Mutating a nanobody against a Chelativorans DUF982 protein

The target was a DUF982 domain-containing protein from unclassified Chelativorans, possibly a single domain of it.

Target sequence: MNEEQSVQSCFETPVRVAARPGKVREIASPQQAFDFLRTCPVQEGPIYESALEACFTATYDDTAVEDAWRGLKAFAKAHGFLA

Starting nanobody, numbered sequentially along the chain like the target: QVQLVESGGGLVQAGGSLRLSCAASGRTISSYSVGWFRQAQGKEREFVATIYRSDGSTYYTNSVKGRFTISRDDATNTVYLQMNSLKPEDTAIYYCAAAPGKYISGLYRVRGYMYWGQGTQVTVSS

Predicted starting complex, target first:
């Protein structure tokens, strides 16, 4: 069986975020979550670091996808970014 | 965030030994799997060894098995790479890297490591 390229598992339920007024983004994958976190206005603190690390891991390790989803939601909730 | 600083590189004759150190700050080193990678001139960065965060299991690339030993000292927040029986082929910049992931599948590849040191040069002369 040939493996040409790994496909990252998506979140079962996307996380909707609004880090900018009036702009809702739907985050459906660990890569999208990692990209959001790296460009987000808040990039510090243990909730941020935990979310960032989980999302990074989930880009190559499917078993981390639920941790990434929960971490992103917790971070977004803590900073009022949930839409 | 964790910061990693390598030290202990240098010039050594073939058959000699060196011990590399990877000192961590900002976070406890045991929260991560820690690996050593190396990059010879003109080549891609390649896996050397890793110590797994969960149980401290160690993994080595075949060319260094029996010669290199990775270890962790939680009291000093430092990971070591003891390199014995060095060969000219071991000449490279050696990088320490930390991975937050739990599973081995990412630990022998560059992409599995989130944090990187600046590197330390090891030169083994004939």
């Amino acid at each position: 069986m040939n493996e040409e390229q790994s496909v990252q598992s998506c979140f079962e339920t996307p996380v909707r975020v609004a880090a900018r007024p009036g702009k809702v983004r739907e985050i459906a994958s660990p890569q999208q979550a990692f990209d959001f976190l790296r460009t987000c206005p808040v990039q510090e603190g243990p909730i941020y670091e935990s979310a960032l690390e989980a999302c990074f891991t989930a880009t190559y390790d499917d078993t981390a996808v639920e941790d990434a989803w929960r971490g992103l939601k917790a971070f977004a909730k803590a900073h009022g970014f949930l839409a | 965030q964790v910061q990693l600083v390598e030290s202990g590189g240098g010039l050594v004759q073939a058959g000699g030994s060196l011990r590399l150190s990877c000192a961590a700050s900002g976070r406890t080193i045991s929260s991560y799997s820690v690996g050593w990678f190396r990059q010879a001139q003109g080549k891609e960065r390649e896996f050397v060894a890793t110590i797994y965060r969960s149980d401290g299991s160690t993994y080595y690339t075949n060319s260094v098995k029996g010669r290199f030993t990775i270890s962790r000292d939680d009291a000093t927040n430092t990971v070591y790479l003891q390199m014995n029986s060095l060969k000219p082929e071991d000449t490279a910049i050696y990088y320490c890297a930390a991975a937050p992931g739990k599973y081995i599948s990412g630990l022998y590849r560059v992409r599995g490591y989130m944090y990187w040191g600046q590197g330390t040069q090891v030169t083994v002369s004939s």

All structures here were predicted, and every judgment of binding was computed from them rather than measured.

Design 1. The starting nanobody, the first template, received two mutations: tyrosine 32 to arginine in CDR1 and tyrosine 115 to asparagine in CDR3. Both tyrosines had lain against the target's Glu53 and hydrogen-bonded to it. Put simply, the pair made the binder stick far less tightly in the prediction. No reliable placement on the target emerged. Arginine can pair with glutamate, but the tyrosines probably supplied a fit that charge alone could not replace.

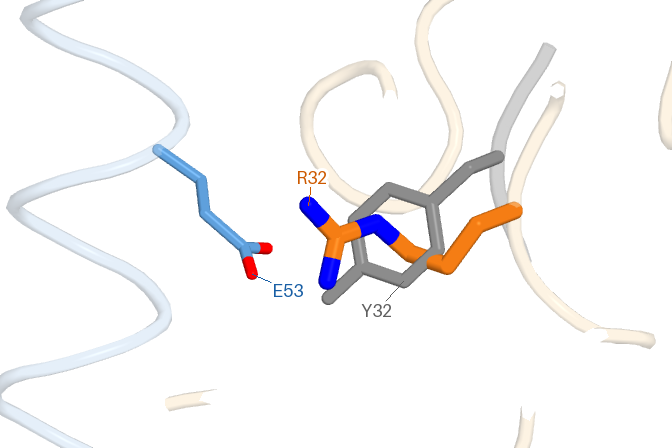
Tyrosine 32 to arginine beside target Glu53, with the old side chain gray, the new one orange and target residues blue. Each close-up shows one of several predicted models, with close polar atoms joined by dashes; the text goes by what most predictions agree on, which may be fewer bonds.

Design 2. Proline 100 to histidine was combined with arginine 111 to tryptophan, both in CDR3. Pro100 had rested on the target's Glu53 and Phe56, and Arg111 on its Tyr60. The two mutations together: a far worse predicted binder. Its position on the target was uncertain. Losing proline's compact, rigid ring may have disturbed the loop, although the bulky tryptophan could also have been responsible.

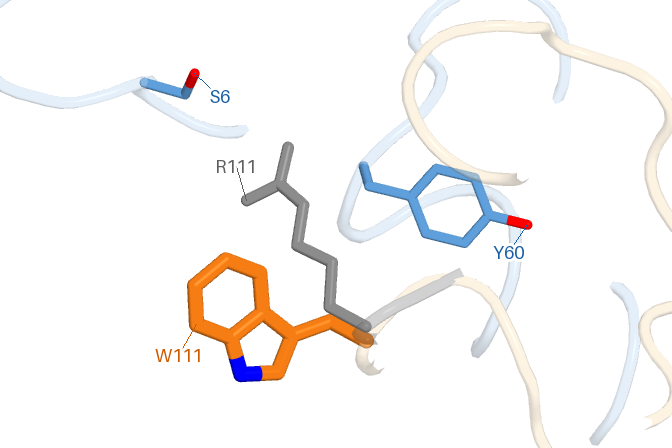
Arginine 111 to tryptophan, overlaid on the template's pose, with target Ser6 and Tyr60.

Design 3. The mutation was glycine 106 to leucine, at a CDR3 position that only grazed the target's Tyr60. Within the binder, this change decreased the predicted affinity for the target. The model could not dock it with confidence, so contacts offered no explanation. Glycine allows backbone angles that leucine disfavors, and the loop may have needed that freedom.

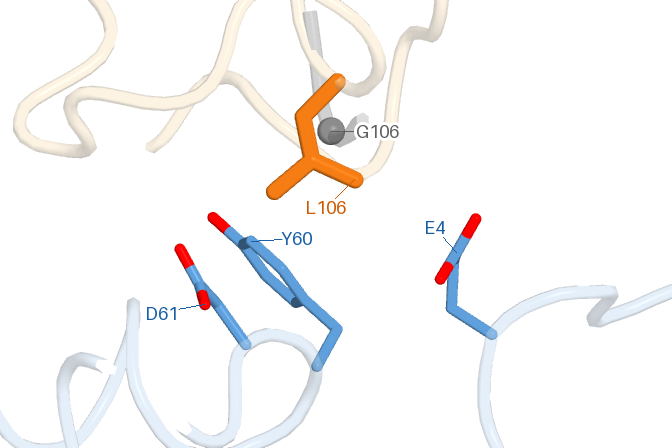
Glycine 106 to leucine near target Glu4, Tyr60 and Asp61.

Design 4. Proline 100 to lysine was paired with tyrosine 115 to alanine. The proline had touched the target's Glu53 and Phe56, while the tyrosine both covered Glu53 and hydrogen-bonded to it. Put simply, these mutations were predicted to make the binder stick far less tightly. No dependable complex was found. Alanine lacks tyrosine's ring and hydroxyl, and flexible lysine cannot brace a loop as proline does, so either loss could have mattered.

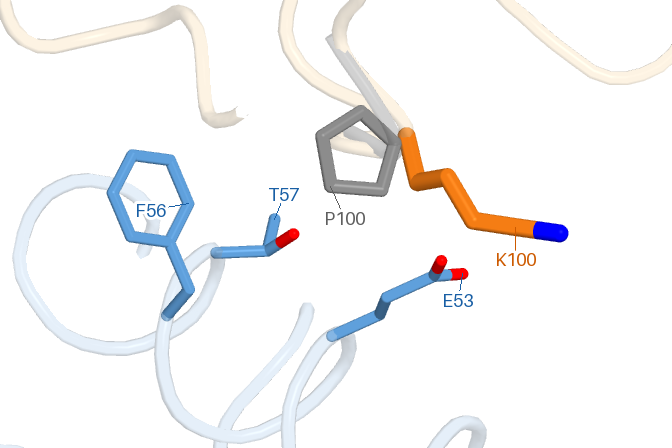
Proline 100 to lysine, overlaid on the template's pose, with target Glu53, Phe56 and Thr57.

Design 5. In CDR3, the mutation was tyrosine 103 to arginine. The tyrosine had leaned on the target's Asp61, a loop residue, and on Thr63. Tyrosine 103 to arginine: a better predicted binder, and the new template. Arg103 stayed against Asp61 but gave up the Thr63 contact. A positive side chain probably suited the negative aspartate better than a neutral ring did, although no salt bridge was seen in this model.

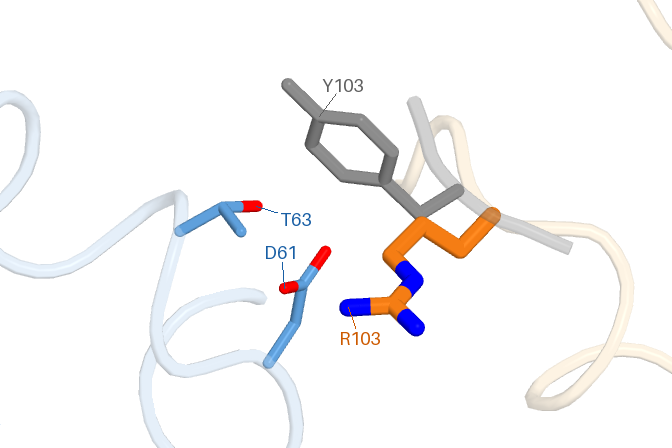
Tyrosine 103 to arginine beside target Asp61 and Thr63.

Design 6. Two CDR3 mutations came together, glycine 101 to phenylalanine and tyrosine 113 to isoleucine. Gly101 had brushed the target's Thr57 and Tyr60, and Tyr113 had made slight contact with its Phe56. Within the binder, these changes greatly decreased the computed affinity. The binding geometry was left unresolved. A rigid ring at 101 may have fitted poorly, or Tyr113 may have been supporting the loop.

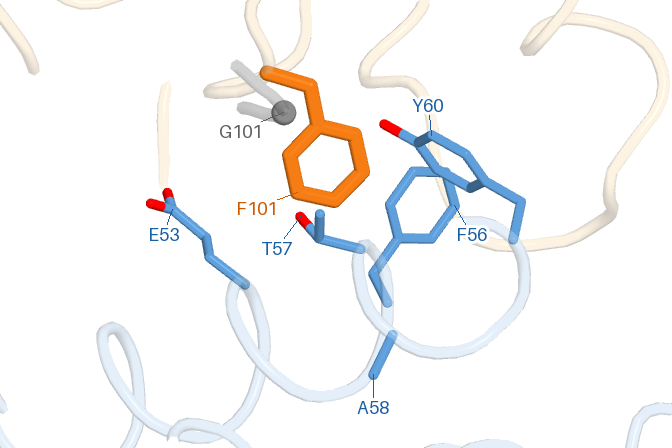
Glycine 101 to phenylalanine, overlaid on the template's pose, with target Glu53, Phe56, Thr57, Ala58 and Tyr60.

Design 7. The mutation was serine 54 to isoleucine in CDR2, where the serine had no consistent contact with the target. Put simply, the binder was expected to stick about as tightly as before, and the template was kept. Ile54 made no lasting contact either. A larger hydrophobic side chain presumably gained nothing because it had no target surface to bury itself against.

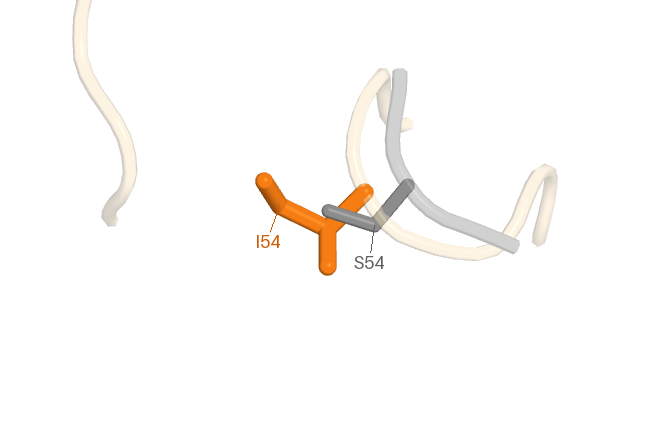
Serine 54 to isoleucine, with no target residue close enough to be drawn.

Design 8. Isoleucine 104 to valine accompanied glycine 112 to valine, both in CDR3. Ile104 had no regular target contact, and in the current template Gly112 only skimmed the target's Phe56 and Tyr60. The two valines: a better predicted binder, and both were carried into the template. Val112 nestled against Tyr60, and the binder's Arg111 gained a hydrogen bond to the target's Thr59, while Val104 stayed out of contact. A small hydrophobic group against the aromatic ring was a plausible source of the gain, but neither mutation was tested alone.

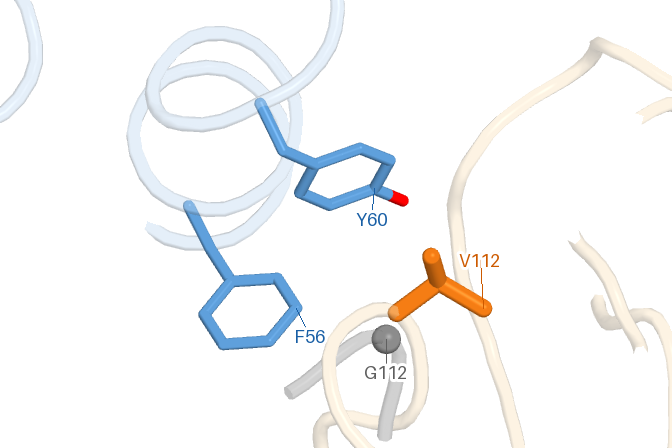
Glycine 112 to valine beside target Phe56 and Tyr60.

Design 9. Arginine 27 to tryptophan in CDR1 was combined with methionine 114 to threonine in CDR3. Arg27 had formed salt bridges with the target's Glu49 and Glu53, and Met114 had lain across Leu52, Glu53 and Phe56 on the same helix. Within the binder, the two changes sharply decreased the predicted affinity. No trustworthy pose remained. Tryptophan cannot balance the glutamates' charge, and short, polar threonine would cover a hydrophobic patch poorly, so both may have contributed.

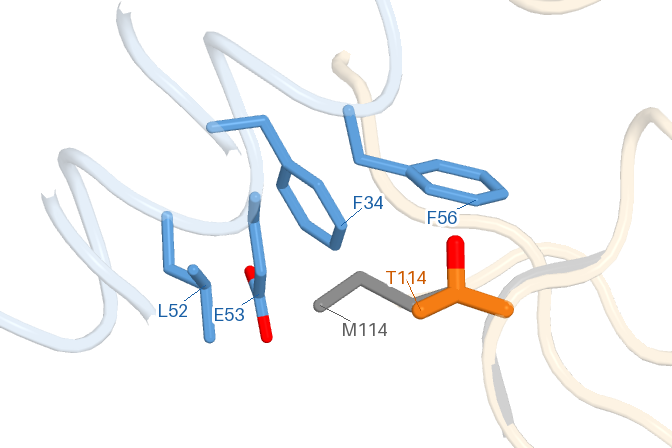
Methionine 114 to threonine, overlaid on the template's pose, with target Phe34, Leu52, Glu53 and Phe56.

Design 10. The mutations were glycine 101 to valine and tyrosine 113 to arginine. The glycine had been in light contact with the target's Thr57 and Tyr60, and the tyrosine with its Phe56. Put simply, the modelled binder stuck far less tightly, and it could not be placed reliably. Valine branches next to the backbone and may have strained the loop. As in design 6, however, the loss of Tyr113 could have been enough by itself.

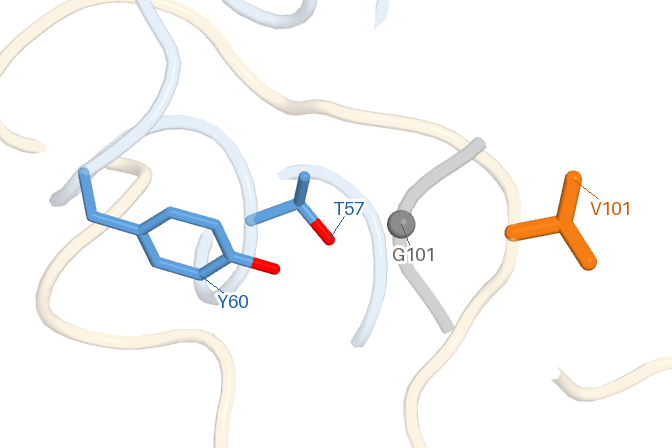
Glycine 101 to valine, overlaid on the template's pose, with target Thr57 and Tyr60.

Design 11. Lysine 102 to asparagine was paired with arginine 111 to valine in CDR3. Lys102 had just reached the target's Asp67, while Arg111 had hydrogen-bonded to Thr59, including its backbone, and rested on Tyr60. This pair: essentially no change in predicted binding, so the template stayed. Asn102 had no stable contact, and Val111 only brushed the target's Phe56 and Tyr60. The contacts did not explain this tolerance, but it suggested that Arg111's hydrogen bonds were dispensable.

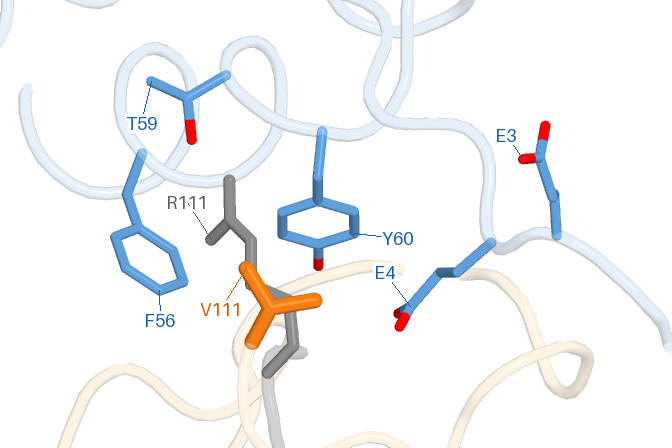
Arginine 111 to valine near target Glu3, Glu4, Phe56, Thr59 and Tyr60.

Design 12. The single mutation was glycine 101 to tyrosine, at the position that lightly touched the target's Thr57 and Tyr60. Within the binder, this change greatly decreased the computed affinity. Tyr101 made a backbone hydrogen bond to the target's Glu53, but that glutamate lost its salt bridge with the binder's Arg27 and its hydrogen bond and packing with Tyr32. Accommodating the ring apparently disrupted CDR1's hold on Glu53, and the new bond did not make up for it.

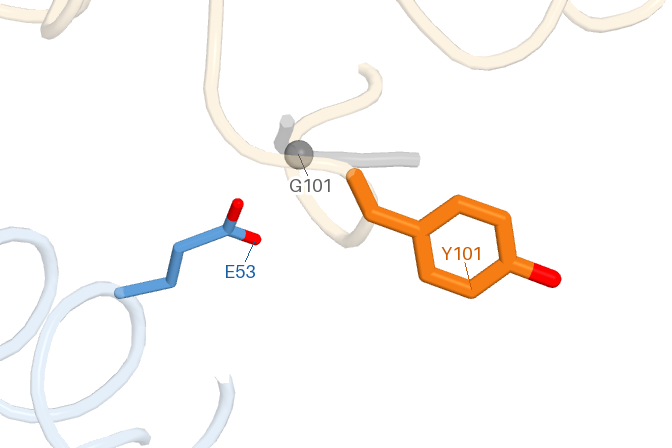
Glycine 101 to tyrosine beside target Glu53, with the old binder overlaid on the new pose.

Design 13. The mutation was valine 112 to proline, where the valine had sat against the target's Tyr60. Put simply, proline was predicted to make the binder stick far less tightly. The model gave no convincing bound arrangement. Proline is close to valine in size, but it restricts the backbone and lacks an amide hydrogen, so the likely problem was the shape of the loop.

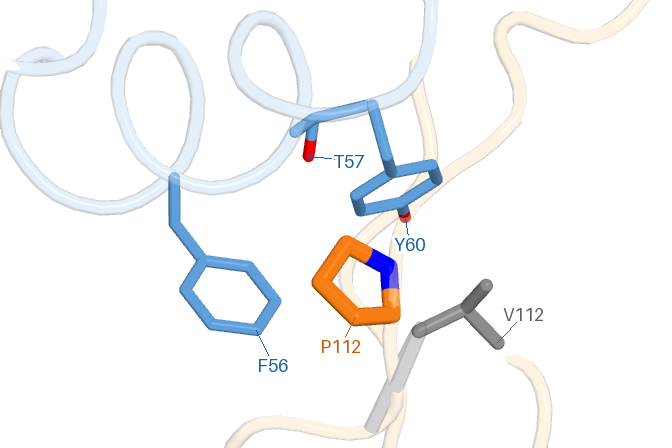
Valine 112 to proline, overlaid on the template's pose, with target Phe56, Thr57 and Tyr60.

Design 14. Valine 112 to aspartate came with methionine 114 to lysine. Val112 had contacted the target's Tyr60, and Met114 its Leu52, Glu53 and Phe56. The two charged replacements: a far worse predicted binder, with no well-defined position on the target. Burying charges against this largely hydrophobic surface would cost them their surrounding water, which probably outweighed any attraction between lysine and Glu53.

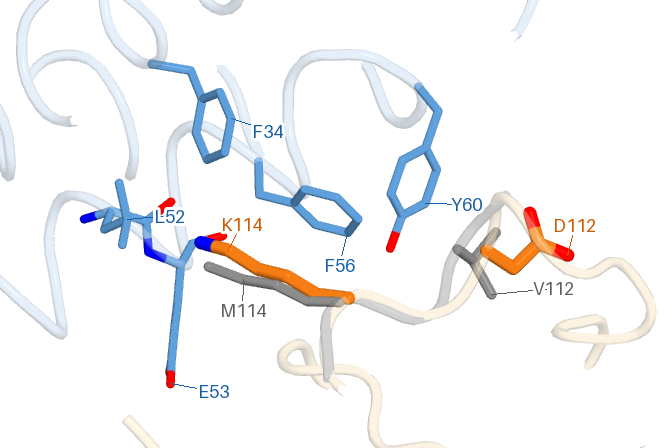
Methionine 114 to lysine and valine 112 to aspartate, overlaid on the template's pose, with target Phe34, Leu52, Glu53, Phe56 and Tyr60.

Design 15. Arginine 27 to proline was combined with valine 112 to tyrosine. The arginine had been salt-bridged to the target's Glu49 and Glu53, and the valine had rested on its Tyr60. Within the binder, these changes decreased the predicted affinity. Pro27 made no persistent contact. Tyr112 still lay against Tyr60, but the binder's Arg111 lost its contacts with Thr59 and Tyr60, perhaps crowded out by the ring. Since design 11 had tolerated replacing Arg111, the missing salt bridges seemed the likelier cause.

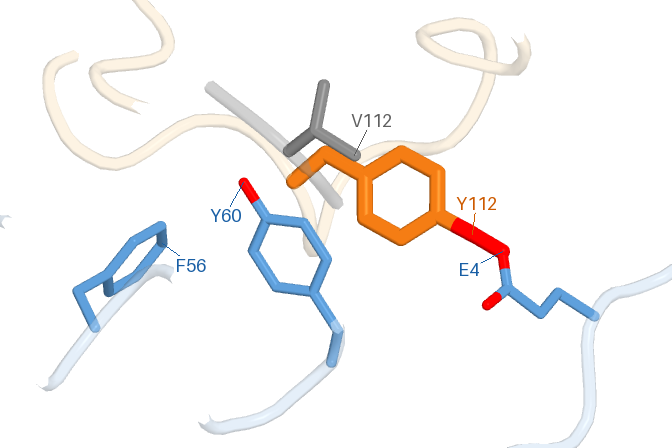
Valine 112 to tyrosine near target Glu4, Phe56 and Tyr60.

Design 16. The mutation was tyrosine 113 to valine, at a residue that made only glancing contact with the target's Phe56. Put simply, the modelled binder stuck far less tightly. Val113 still grazed Phe56, but the binder shifted on the target and its Tyr115 lost the hydrogen bond to Glu53. Tyr113 therefore probably helped position its neighbors, a role that would also fit designs 6 and 10. A residue with little target contact could still be important.

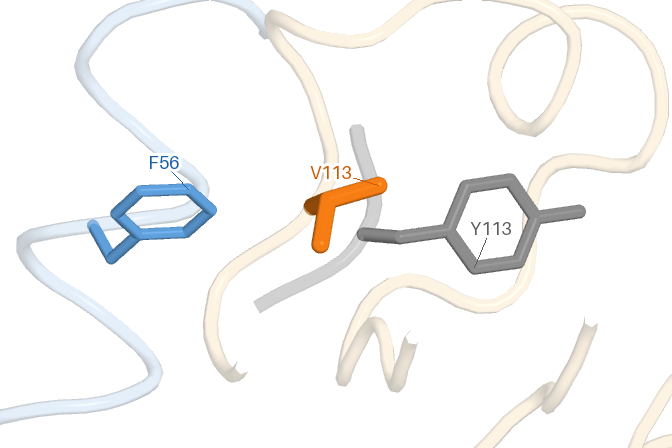
Tyrosine 113 to valine beside target Phe56.

Design 17. Tyrosine 32 to glycine was paired with glycine 101 to serine. Tyr32 had covered the target's Glu53 and hydrogen-bonded to it, and Gly101 had skirted Thr57 and Tyr60. These two mutations: a far worse predicted binder. Gly32 had no sustained contact, while Ser101 bonded to Glu53 through both backbone and side chain. The binder also moved, and its framework Gln1 lost a backbone hydrogen bond to the target's Glu49. As in design 12, bonding from position 101 did not appear to replace Tyr32's hold on Glu53.

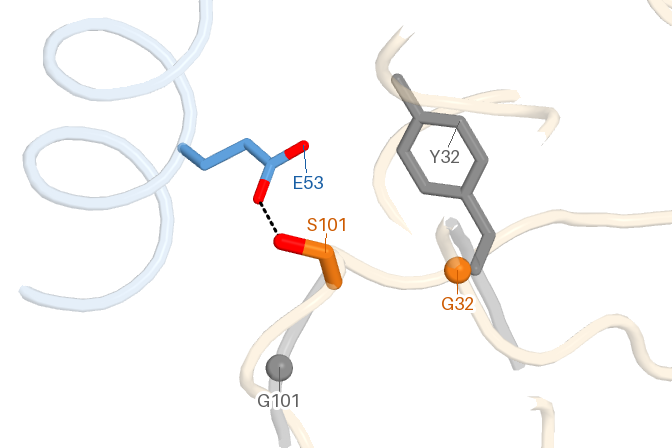
Glycine 101 to serine and tyrosine 32 to glycine at target Glu53, with the old binder overlaid on the new pose.

Design 18. Glycine 101 to glutamine was combined with methionine 114 to leucine. The glycine had lightly touched the target's Thr57 and Tyr60, and the methionine had lain on its Leu52, Glu53 and Phe56. Within the binder, these changes increased the predicted affinity, and both entered the template. Gln101 hydrogen-bonded to Tyr60, while Leu114 kept methionine's partners and also reached the target's Phe34. Flexible glutamine may have found a partner without disturbing Glu53, and branched leucine may have filled the hydrophobic patch more fully. Their separate contributions remained unknown.

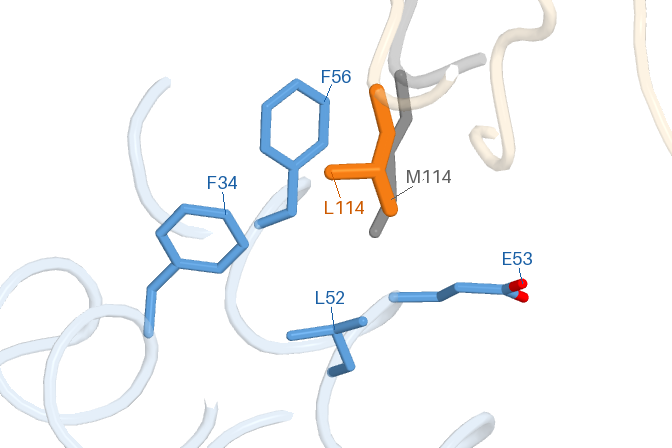
Methionine 114 to leucine among target Phe34, Leu52, Glu53 and Phe56.

Design 18 was the best overall, with a confidently modelled interface and far better predicted binding than the start. It carried five CDR3 mutations: glycine 101 to glutamine, tyrosine 103 to arginine, isoleucine 104 to valine, glycine 112 to valine and methionine 114 to leucine.

Final sequence: QVQLVESGGGLVQAGGSLRLSCAASGRTISSYSVGWFRQAQGKEREFVATIYRSDGSTYYTNSVKGRFTISRDDATNTVYLQMNSLKPEDTAIYYCAAAPQKRVSGLYRVRVYLYWGQGTQVTVSS

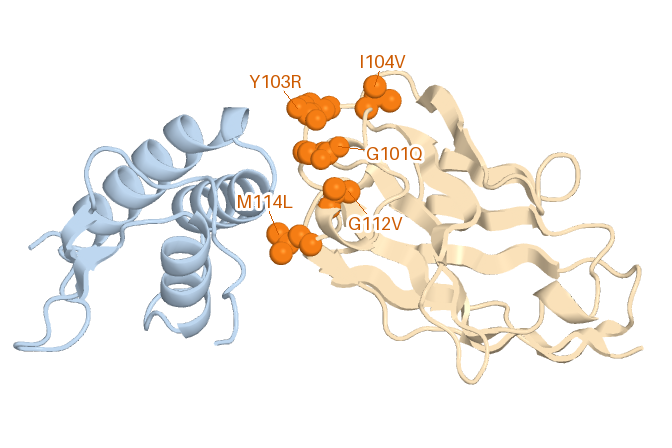
The whole final complex, with the target pale blue, the binder pale orange and the side chains that differ from the start as orange spheres.

The predictions favored a binder that met the target's acidic residues with positive charges and hydrogen-bond donors. The binder's Arg27 paired with Glu49 and Glu53, Tyr32 and Tyr115 bonded to Glu53, and Arg103 formed a salt bridge with Asp61 in the final model. They also favored compact nonpolar side chains on the neighboring helical surface: Pro100 against the target's Glu53 and Phe56, Val112 against Tyr60, and Leu114 against Phe34, Leu52 and Phe56. Glutamine at binder position 101 offered Tyr60 a polar partner. Much of this evidence came from paired mutations, so it supported the arrangement more firmly than any one residue.

The predictions argued against replacing the binder's Tyr113, and against tyrosine at 101, leucine at 106 or proline at 112. They also disfavored charging 112 and 114 together, and every design that loosened the hold on the target's Glu53. Binder positions 54, 102 and 111 tolerated the particular replacements in designs 7 and 11, with no predicted gain.